# Shaping a minibinder around an excisionase DNA-binding domain

A tyrosine projects from a helix of the target, offering a ring for packing and a hydroxyl for hydrogen bonds, with a tryptophan and several arginines nearby. The target is an excisionase-family DNA-binding domain protein from Sulfobacillus, and its partner is a 92-residue minibinder. All structures and outcomes here are computed, and none rests on a binding measurement.

Target sequence: MDSYPVLLTAQEAADILRVSRWRVYDLISQNVIPVIRFGRQVRIPRDKLWDLIQAPSPANPVRSRDGG

Starting binder sequence: PHFIKNMSRKEFKEKTRKVVKALAKILKKNGDGPISEETAEELRETFLEIFGMELSDRHMNTVITIVADNQDDEENLDEIVELMMEVIEDDQ

Predicted structure:
Amino acid sequence: MDSYPVLLTAQEAADILRVSRWRVYDLISQNVIPVIRFGRQVRIPRDKLWDLIQAPSPANPVRSRDGG
Amino acid sequence: PHFIKNMSRKEFKEKTRKVVKALAKILKKNGDGPISEETAEELRETFLEIFGMELSDRHMNTVITIVADNQDDEENLDEIVELMMEVIEDDQ
């Protein structure tokens, strides 16, 4: 699970989310995914990204097919 | 492409390259701090001037974020241009 660094680039986040790189920037611009900014560069905290994709919304819980 | 229907793909790519470079220049001259309201307006006006259209706030913010995060990656300019073209096409 930790094949990625603690702070992700947009491309690394895109790989994890299985979306295009520009979609990650779109989600960042909408404040859907949290970022840390170093000047104007963005980095995505891996742990917060994992929380987002593993914590289903109350209205649409995700059922893991893998049991995990 | 929708708004760019009188624009060849080659012309679209050239305008996109031009806007990427122009936005990067604006961001660099205005330092590394948060983007001021004045700088945000300049970025939107520059995009409008080059493309002849406005993007939604959402897509414009995406464009700005892309340029800011990748402005030092000269070797990948063509990748950034292609990425930007996808955002612009999605706005249409």

In the starting model, the binder's fourth helix lies across target Tyr25, its fifth helix covers target Trp22, and the loop after its second helix meets target Gly39 and Arg40. Each candidate is made from the best design so far and compared with it.

## The aromatic patch and its rim

The first candidate carries Thr65Leu, replacing a fourth-helix threonine that rests against target Tyr25. The modelled interaction gets stronger, and Leu65 is carried forward. The leucine keeps the tyrosine contact and also reaches target Ile28, so the gain probably comes from covering more nonpolar surface.

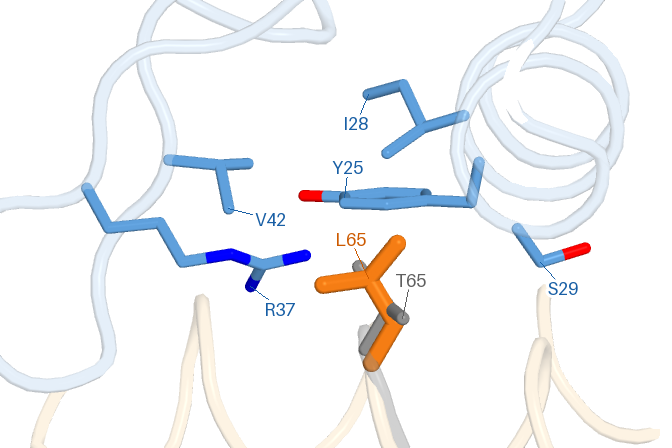
Thr65Leu near target Tyr25 and Ile28, with the old side chain in gray, the new one in orange and target residues in blue. Only one of the repeated predictions is pictured each time, with dashes for its possible hydrogen bonds; the text counts only contacts that most of the models share.

On the binder's fifth helix, Glu86Ile replaces a glutamate that lies against target Trp22 and hydrogen-bonds to it. Predicted binding is about the same, so Glu86 stays. Isoleucine preserves the packing without the hydrogen bond, which suggests that this bond is dispensable.

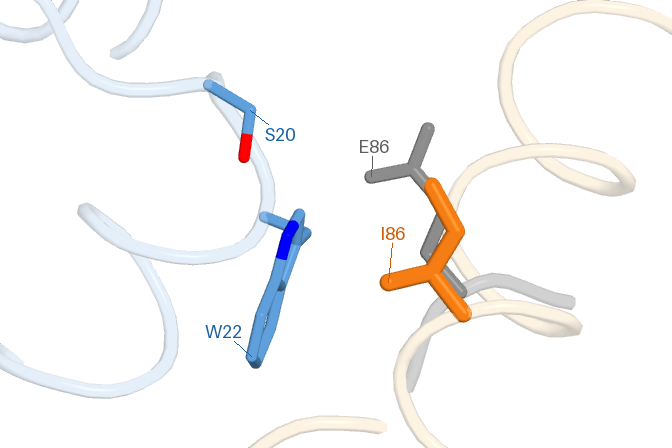
Glu86Ile beside target Ser20 and Trp22.

Asp32Gly + Gln71Ser alters two binder loops. Asp32 touches target Gly39 and hydrogen-bonds to the backbone of target Arg40, while Gln71 only grazes that arginine. The calculation shows no real preference, and neither replacement is kept. Gly32 gives up most of the contact as Ser71 gains a hydrogen bond to Arg40, so the effects may cancel, or both may be small.

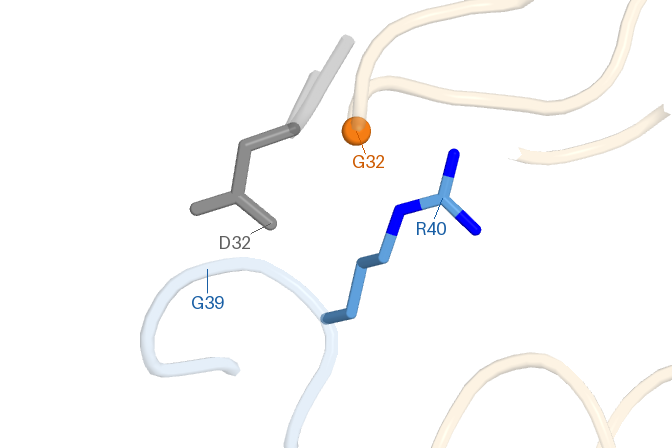
Asp32Gly beside target Gly39 and Arg40.

Gln71Tyr puts an aromatic ring in place of the same glutamine at the fringe of target Arg40. The modelled interface is essentially unchanged, and the glutamine remains. The tyrosine also makes only glancing contact, apparently finding no useful surface for its ring.

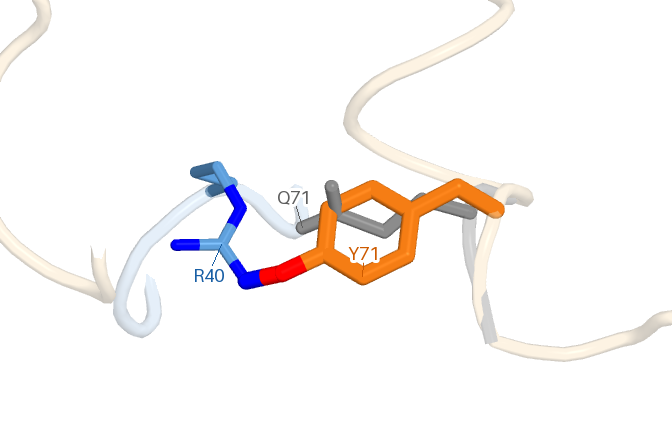
Gln71Tyr near target Arg40.

Leu65Met exchanges the binder leucine that spans target Tyr25 and Ile28 for a longer, unbranched side chain. This candidate is predicted to bind worse and is dropped. Methionine keeps both contacts and adds target Ser29, so the contacts alone do not explain the loss. Its more flexible chain may cost more to hold in place.

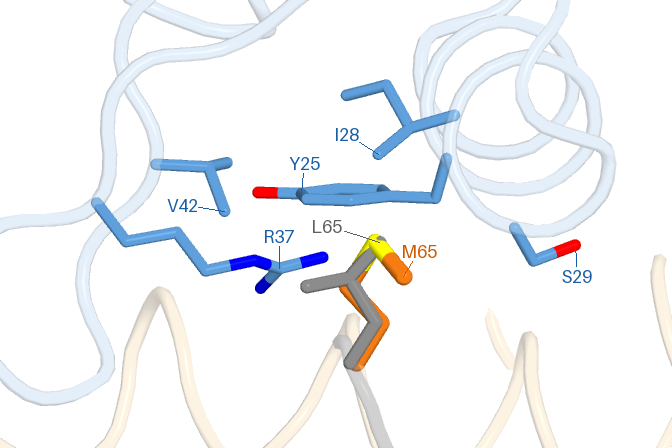
Leu65Met with target Tyr25, Ile28 and Ser29.

## The flanking arginines

Lys28Arg + Ala68Ser + Leu83Met changes three binder helices at once. Lys28 scarcely reaches target Arg40, Ala68 sits against it, and Leu83 lies on target Arg21 and Trp22. The combination is favored by the calculation, and all three replacements join Leu65.

Arg28 remains peripheral, Ser68 adds a hydrogen bond to the Arg40 backbone, and Met83 extends to target Tyr25. Elsewhere, binder Asp32 forms a salt bridge with Arg40 and binder Thr62 gains hydrogen bonds to target Asp26 and Ser29, while binder Leu27 loses its hold on Arg40. The new packing or polar contacts could explain the gain, but no single replacement can be credited.

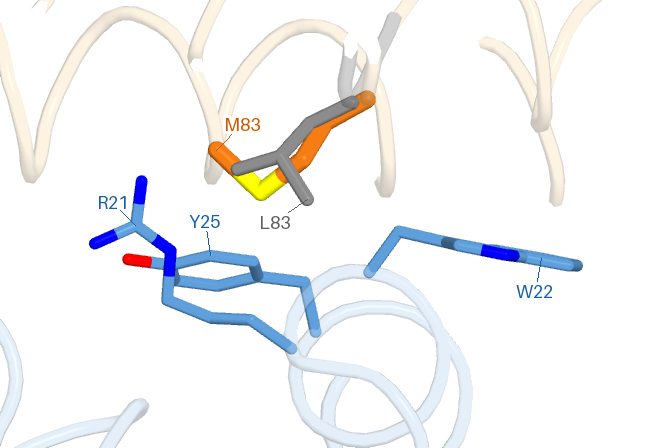
Leu83Met with target Arg21, Trp22 and Tyr25.

In the best design so far, binder Gln71 touches and hydrogen-bonds to target Arg40, alongside the salt bridge from Asp32. Asp32Leu + Gln71Ser replaces both residues. The modelled interaction holds roughly steady, and the pair is not adopted. Leu32 rests on target Gly39 and Arg40 while Ser71 retains a hydrogen bond, so packing may make up for the lost charge pair.

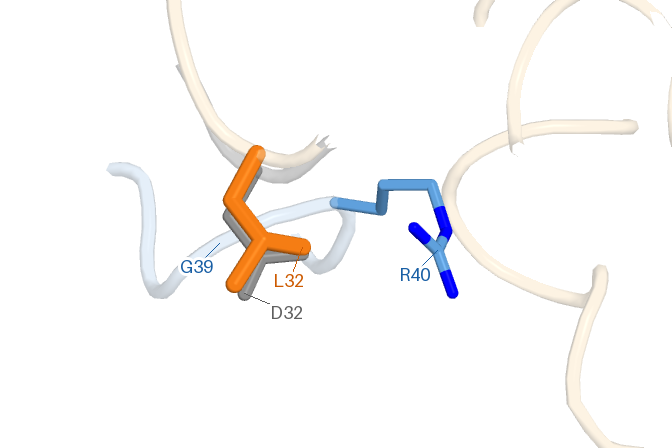
Asp32Leu next to target Gly39 and Arg40.

## The fourth helix and the target strand

Asp69Trp replaces a binder aspartate with several partners. It nestles against target Tyr25 and Val42, hydrogen-bonds to the tyrosine and the valine's backbone, and forms a salt bridge with target Arg43. The modelled interface deteriorates sharply, and Asp69 is retained.

Tryptophan touches target Tyr25, Ile28, Val35 and Val42 but makes none of those polar bonds. Binder Leu65 also loses Tyr25, and binder Ser68 loses its bond to the target backbone. Nonpolar contact seems a poor substitute for the carboxylate, and the large ring probably disturbs its neighbors.

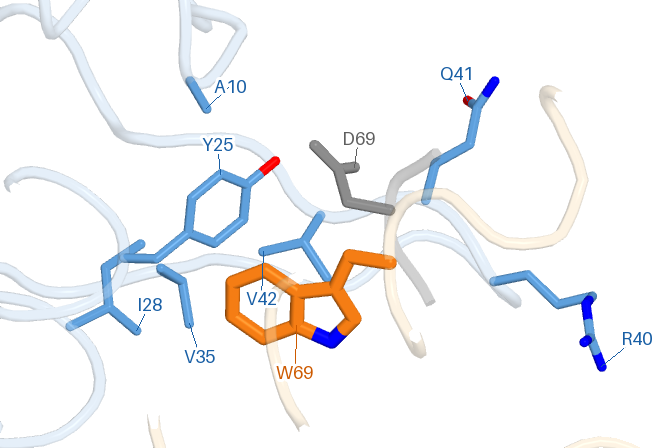
Asp69Trp among target Tyr25, Ile28, Val35 and Val42.

The next candidate is Leu65Thr + Ser68Ala + Glu79Ile. Binder Leu65 covers target Tyr25 and Ile28, Ser68 bonds to the backbone of target Arg40, and Glu79, on the fifth helix, forms a salt bridge with target Arg21. The calculation disfavors the set, which is discarded. Thr65 no longer reaches Ile28, Ala68 packs without a hydrogen bond, and Ile79 hardly meets Arg21. Losing Ile28 is a plausible cause, given the first candidate, although binder loop contacts with Arg40 also rearrange.

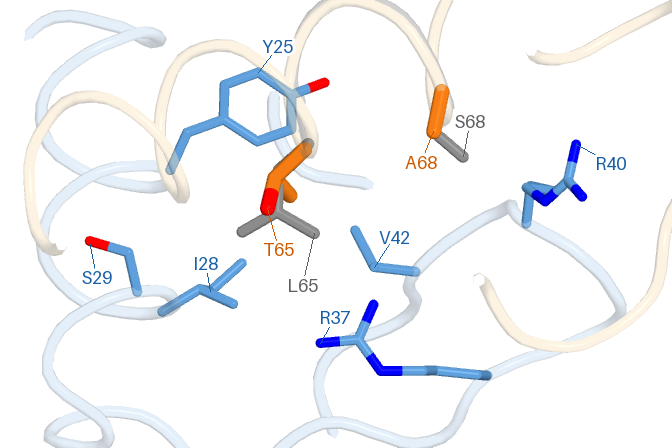
Leu65Thr + Ser68Ala with target Tyr25, Ile28 and Arg40.

Asp69Ala puts a methyl side chain where the binder's aspartate links target Tyr25, Val42 and Arg43. The modelled interaction gets weaker, so the aspartate stays. Alanine keeps only the Val42 packing, and neighboring Ser68 disengages from target Arg40. Since both a small and a large replacement lose ground, the aspartate's polar bonds appear to matter in their own right.

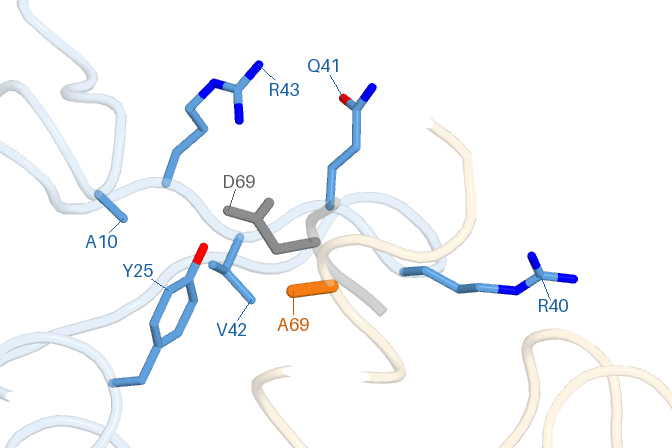
Asp69Ala facing target Tyr25, Val42 and Arg43.

## The edges of the interface

Lys29Glu + Ser68Ala + Glu79Ile changes a second-helix lysine with no lasting target contact, the serine bonded to target Arg40 and the glutamate paired with target Arg21. Predicted binding hardly moves, and the best design so far stands. Glu29 makes no stable contact, while Ala68 and Ile79 merely brush their arginines. The serine's hydrogen bond and the glutamate's salt bridge thus look dispensable, which points to Leu65Thr as the likely liability in the earlier triple replacement.

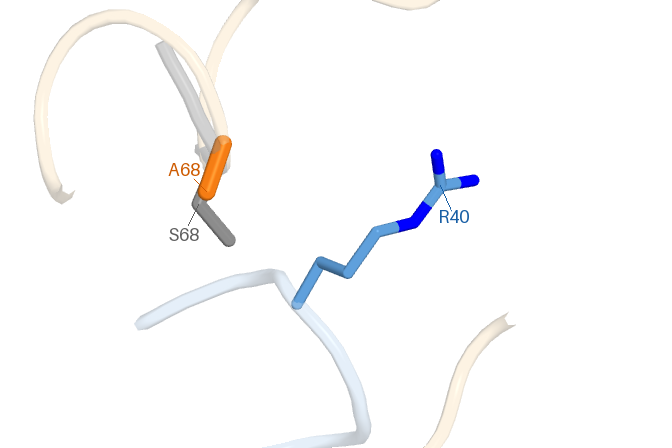
Ser68Ala beside target Arg40.

Asn61Lys adds a positive charge on the binder's fourth helix, where the asparagine just skims target Ser29. The calculation rates the two designs about equally, and Asn61 is kept. Lysine engages Ser29 no more closely and appears to find no charged partner.

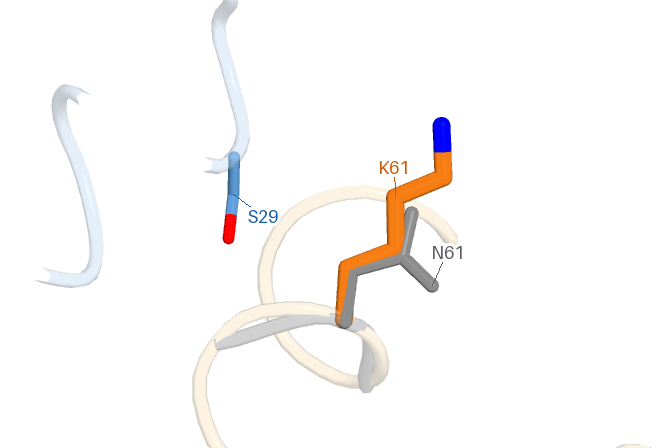
Asn61Lys near target Ser29.

Arg28Glu + Gln71Asp introduces two acids near target Arg40, which binder Arg28 grazes and Gln71 hydrogen-bonds to. There is no appreciable change in predicted binding, and neither is retained. Glu28 stays marginal, Asp71 has no persistent contact, and binder Asp32 loses its salt bridge. Simply placing negative charge near this arginine seems insufficient.

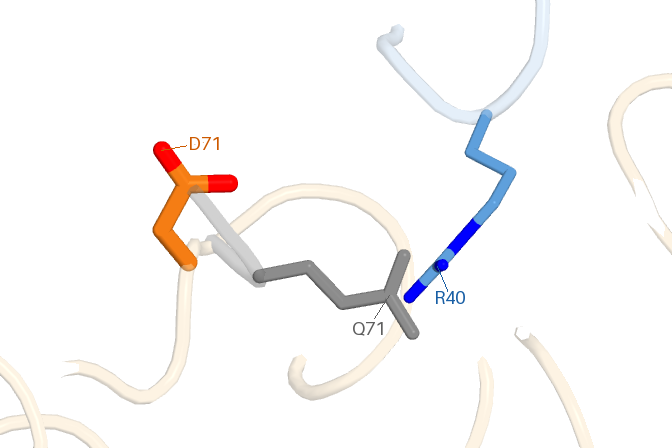
Gln71Asp near target Arg40.

Asp32Ala + Glu86Phe + Val87Leu replaces the loop aspartate paired with target Arg40 and two fifth-helix residues lying against target Trp22. The candidate is predicted to bind worse and is set aside. Ala32 makes little contact, and binder Gln71 also releases Arg40, while Phe86 and Leu87 still meet only Trp22. The lost arginine contacts or an awkward fit around the tryptophan could be responsible, but these effects cannot be separated.

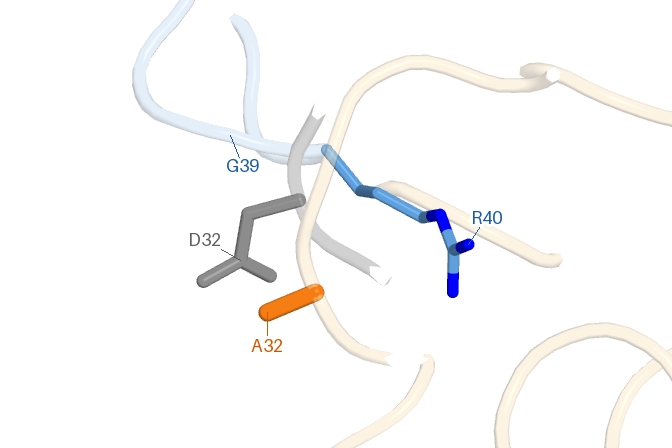
Asp32Ala beside target Gly39 and Arg40.

## The fourth helix and the turn beyond it

Gln71Ser + Glu74Pro changes the loop glutamine bonded to target Arg40 and a glutamate early in the fifth helix that has no regular target partner. The modelled interface improves, and both replacements are carried forward. Neither new residue holds a contact with the target, so their contacts do not explain the gain. Proline may steady the start of the helix, and earlier pairs containing Ser71 make little difference, but Pro74 is never tested alone.

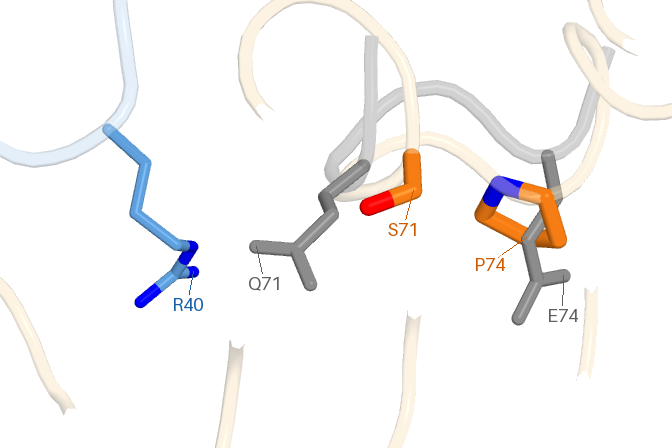
Gln71Ser + Glu74Pro with target Arg40.

Asn61Thr + Ser68Tyr + Asp69Leu runs along the binder's fourth helix. Asn61 lightly touches target Ser29, Ser68 bonds to target Arg40, and Asp69 joins target Tyr25, Val42 and Arg43. The modelled interaction gets much weaker, and none is kept. Thr61 remains peripheral, while Tyr68 on Arg40 and Leu69 on Tyr25 and Val42 offer only packing. Loss of the aspartate's bonds probably contributes, perhaps compounded by the bulky tyrosine.

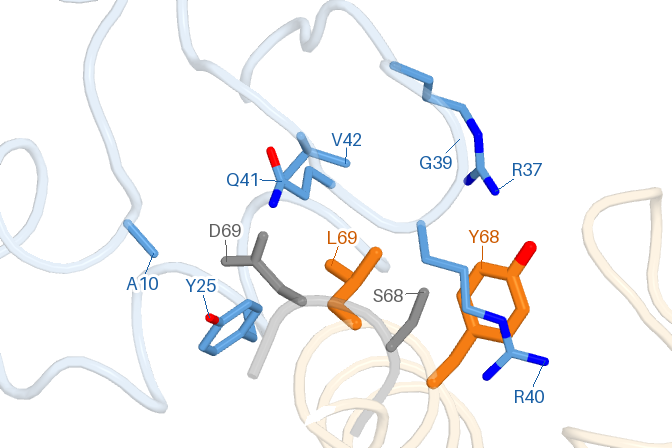
Ser68Tyr + Asp69Leu with target Tyr25, Arg40 and Val42.

Arg58Val + Leu65Trp + Asp69Tyr replaces a binder arginine that pairs with target Asp26 and touches Gln30, the leucine over target Tyr25 and Ile28, and the aspartate bonded to the target strand. This candidate is strongly disfavored by the calculation and is dropped. The model cannot place the binder reliably, so no new contacts can be described. Removing salt bridges while crowding two large rings into the center may leave no compatible fit.

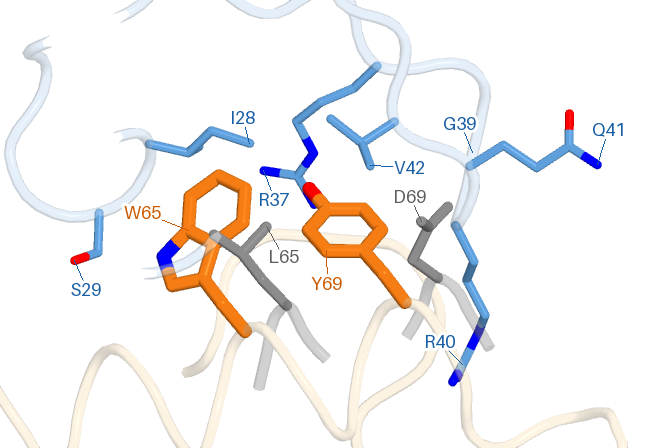
Leu65Trp + Asp69Tyr with target Ile28, Arg40 and Val42.

## The whole interface

The best design overall carries Lys28Arg + Thr65Leu + Ala68Ser + Gln71Ser + Glu74Pro + Leu83Met. It is predicted to bind far better than the starting design, and its interface is modelled with confidence.

Final binder sequence: PHFIKNMSRKEFKEKTRKVVKALAKILRKNGDGPISEETAEELRETFLEIFGMELSDRHMNTVILIVSDNSDDPENLDEIVEMMMEVIEDDQ

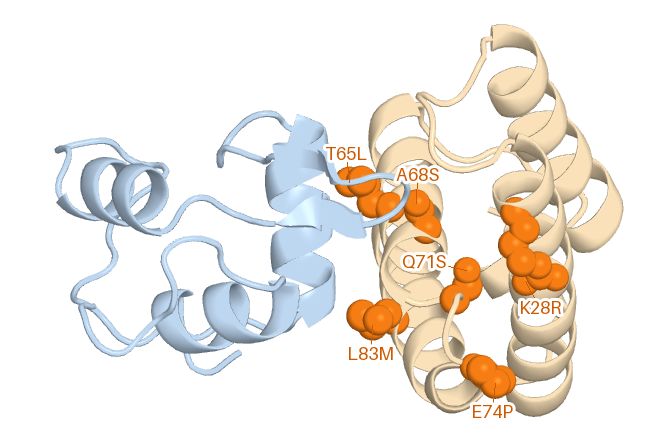
The final complex, with the target in pale blue, the binder in pale orange and side chains that differ from the start as orange spheres.

The predictions favor a helix that meets target Tyr25 with both polar and nonpolar groups. Binder position 69 is best served by aspartate, which links that tyrosine to the target's Val42 backbone and Arg43. At position 65, leucine covers target Tyr25 and Ile28 and is preferred to threonine or methionine.

Around this center, binder Met83 spans target Arg21, Trp22 and Tyr25, while binder Glu86, Val87 and Asp90 surround the tryptophan. Binder Arg58 and Thr62 engage target Asp26, and binder Ile66 and Asn70 support the tyrosine, though their separate contributions are untested. Met83 and Pro74 belong to favored combinations, without proof that either works alone. Positions 32, 61, 71 and 86 appear more tolerant, and extra acids near target Arg40 bring no predicted benefit.

The calculations argue against shortening Leu65 or crowding the center with aromatic rings, and they show no gain from more nonpolar bulk beside target Trp22. Most consistently, they disfavor trading the polar bonds of binder Asp69 for packing alone.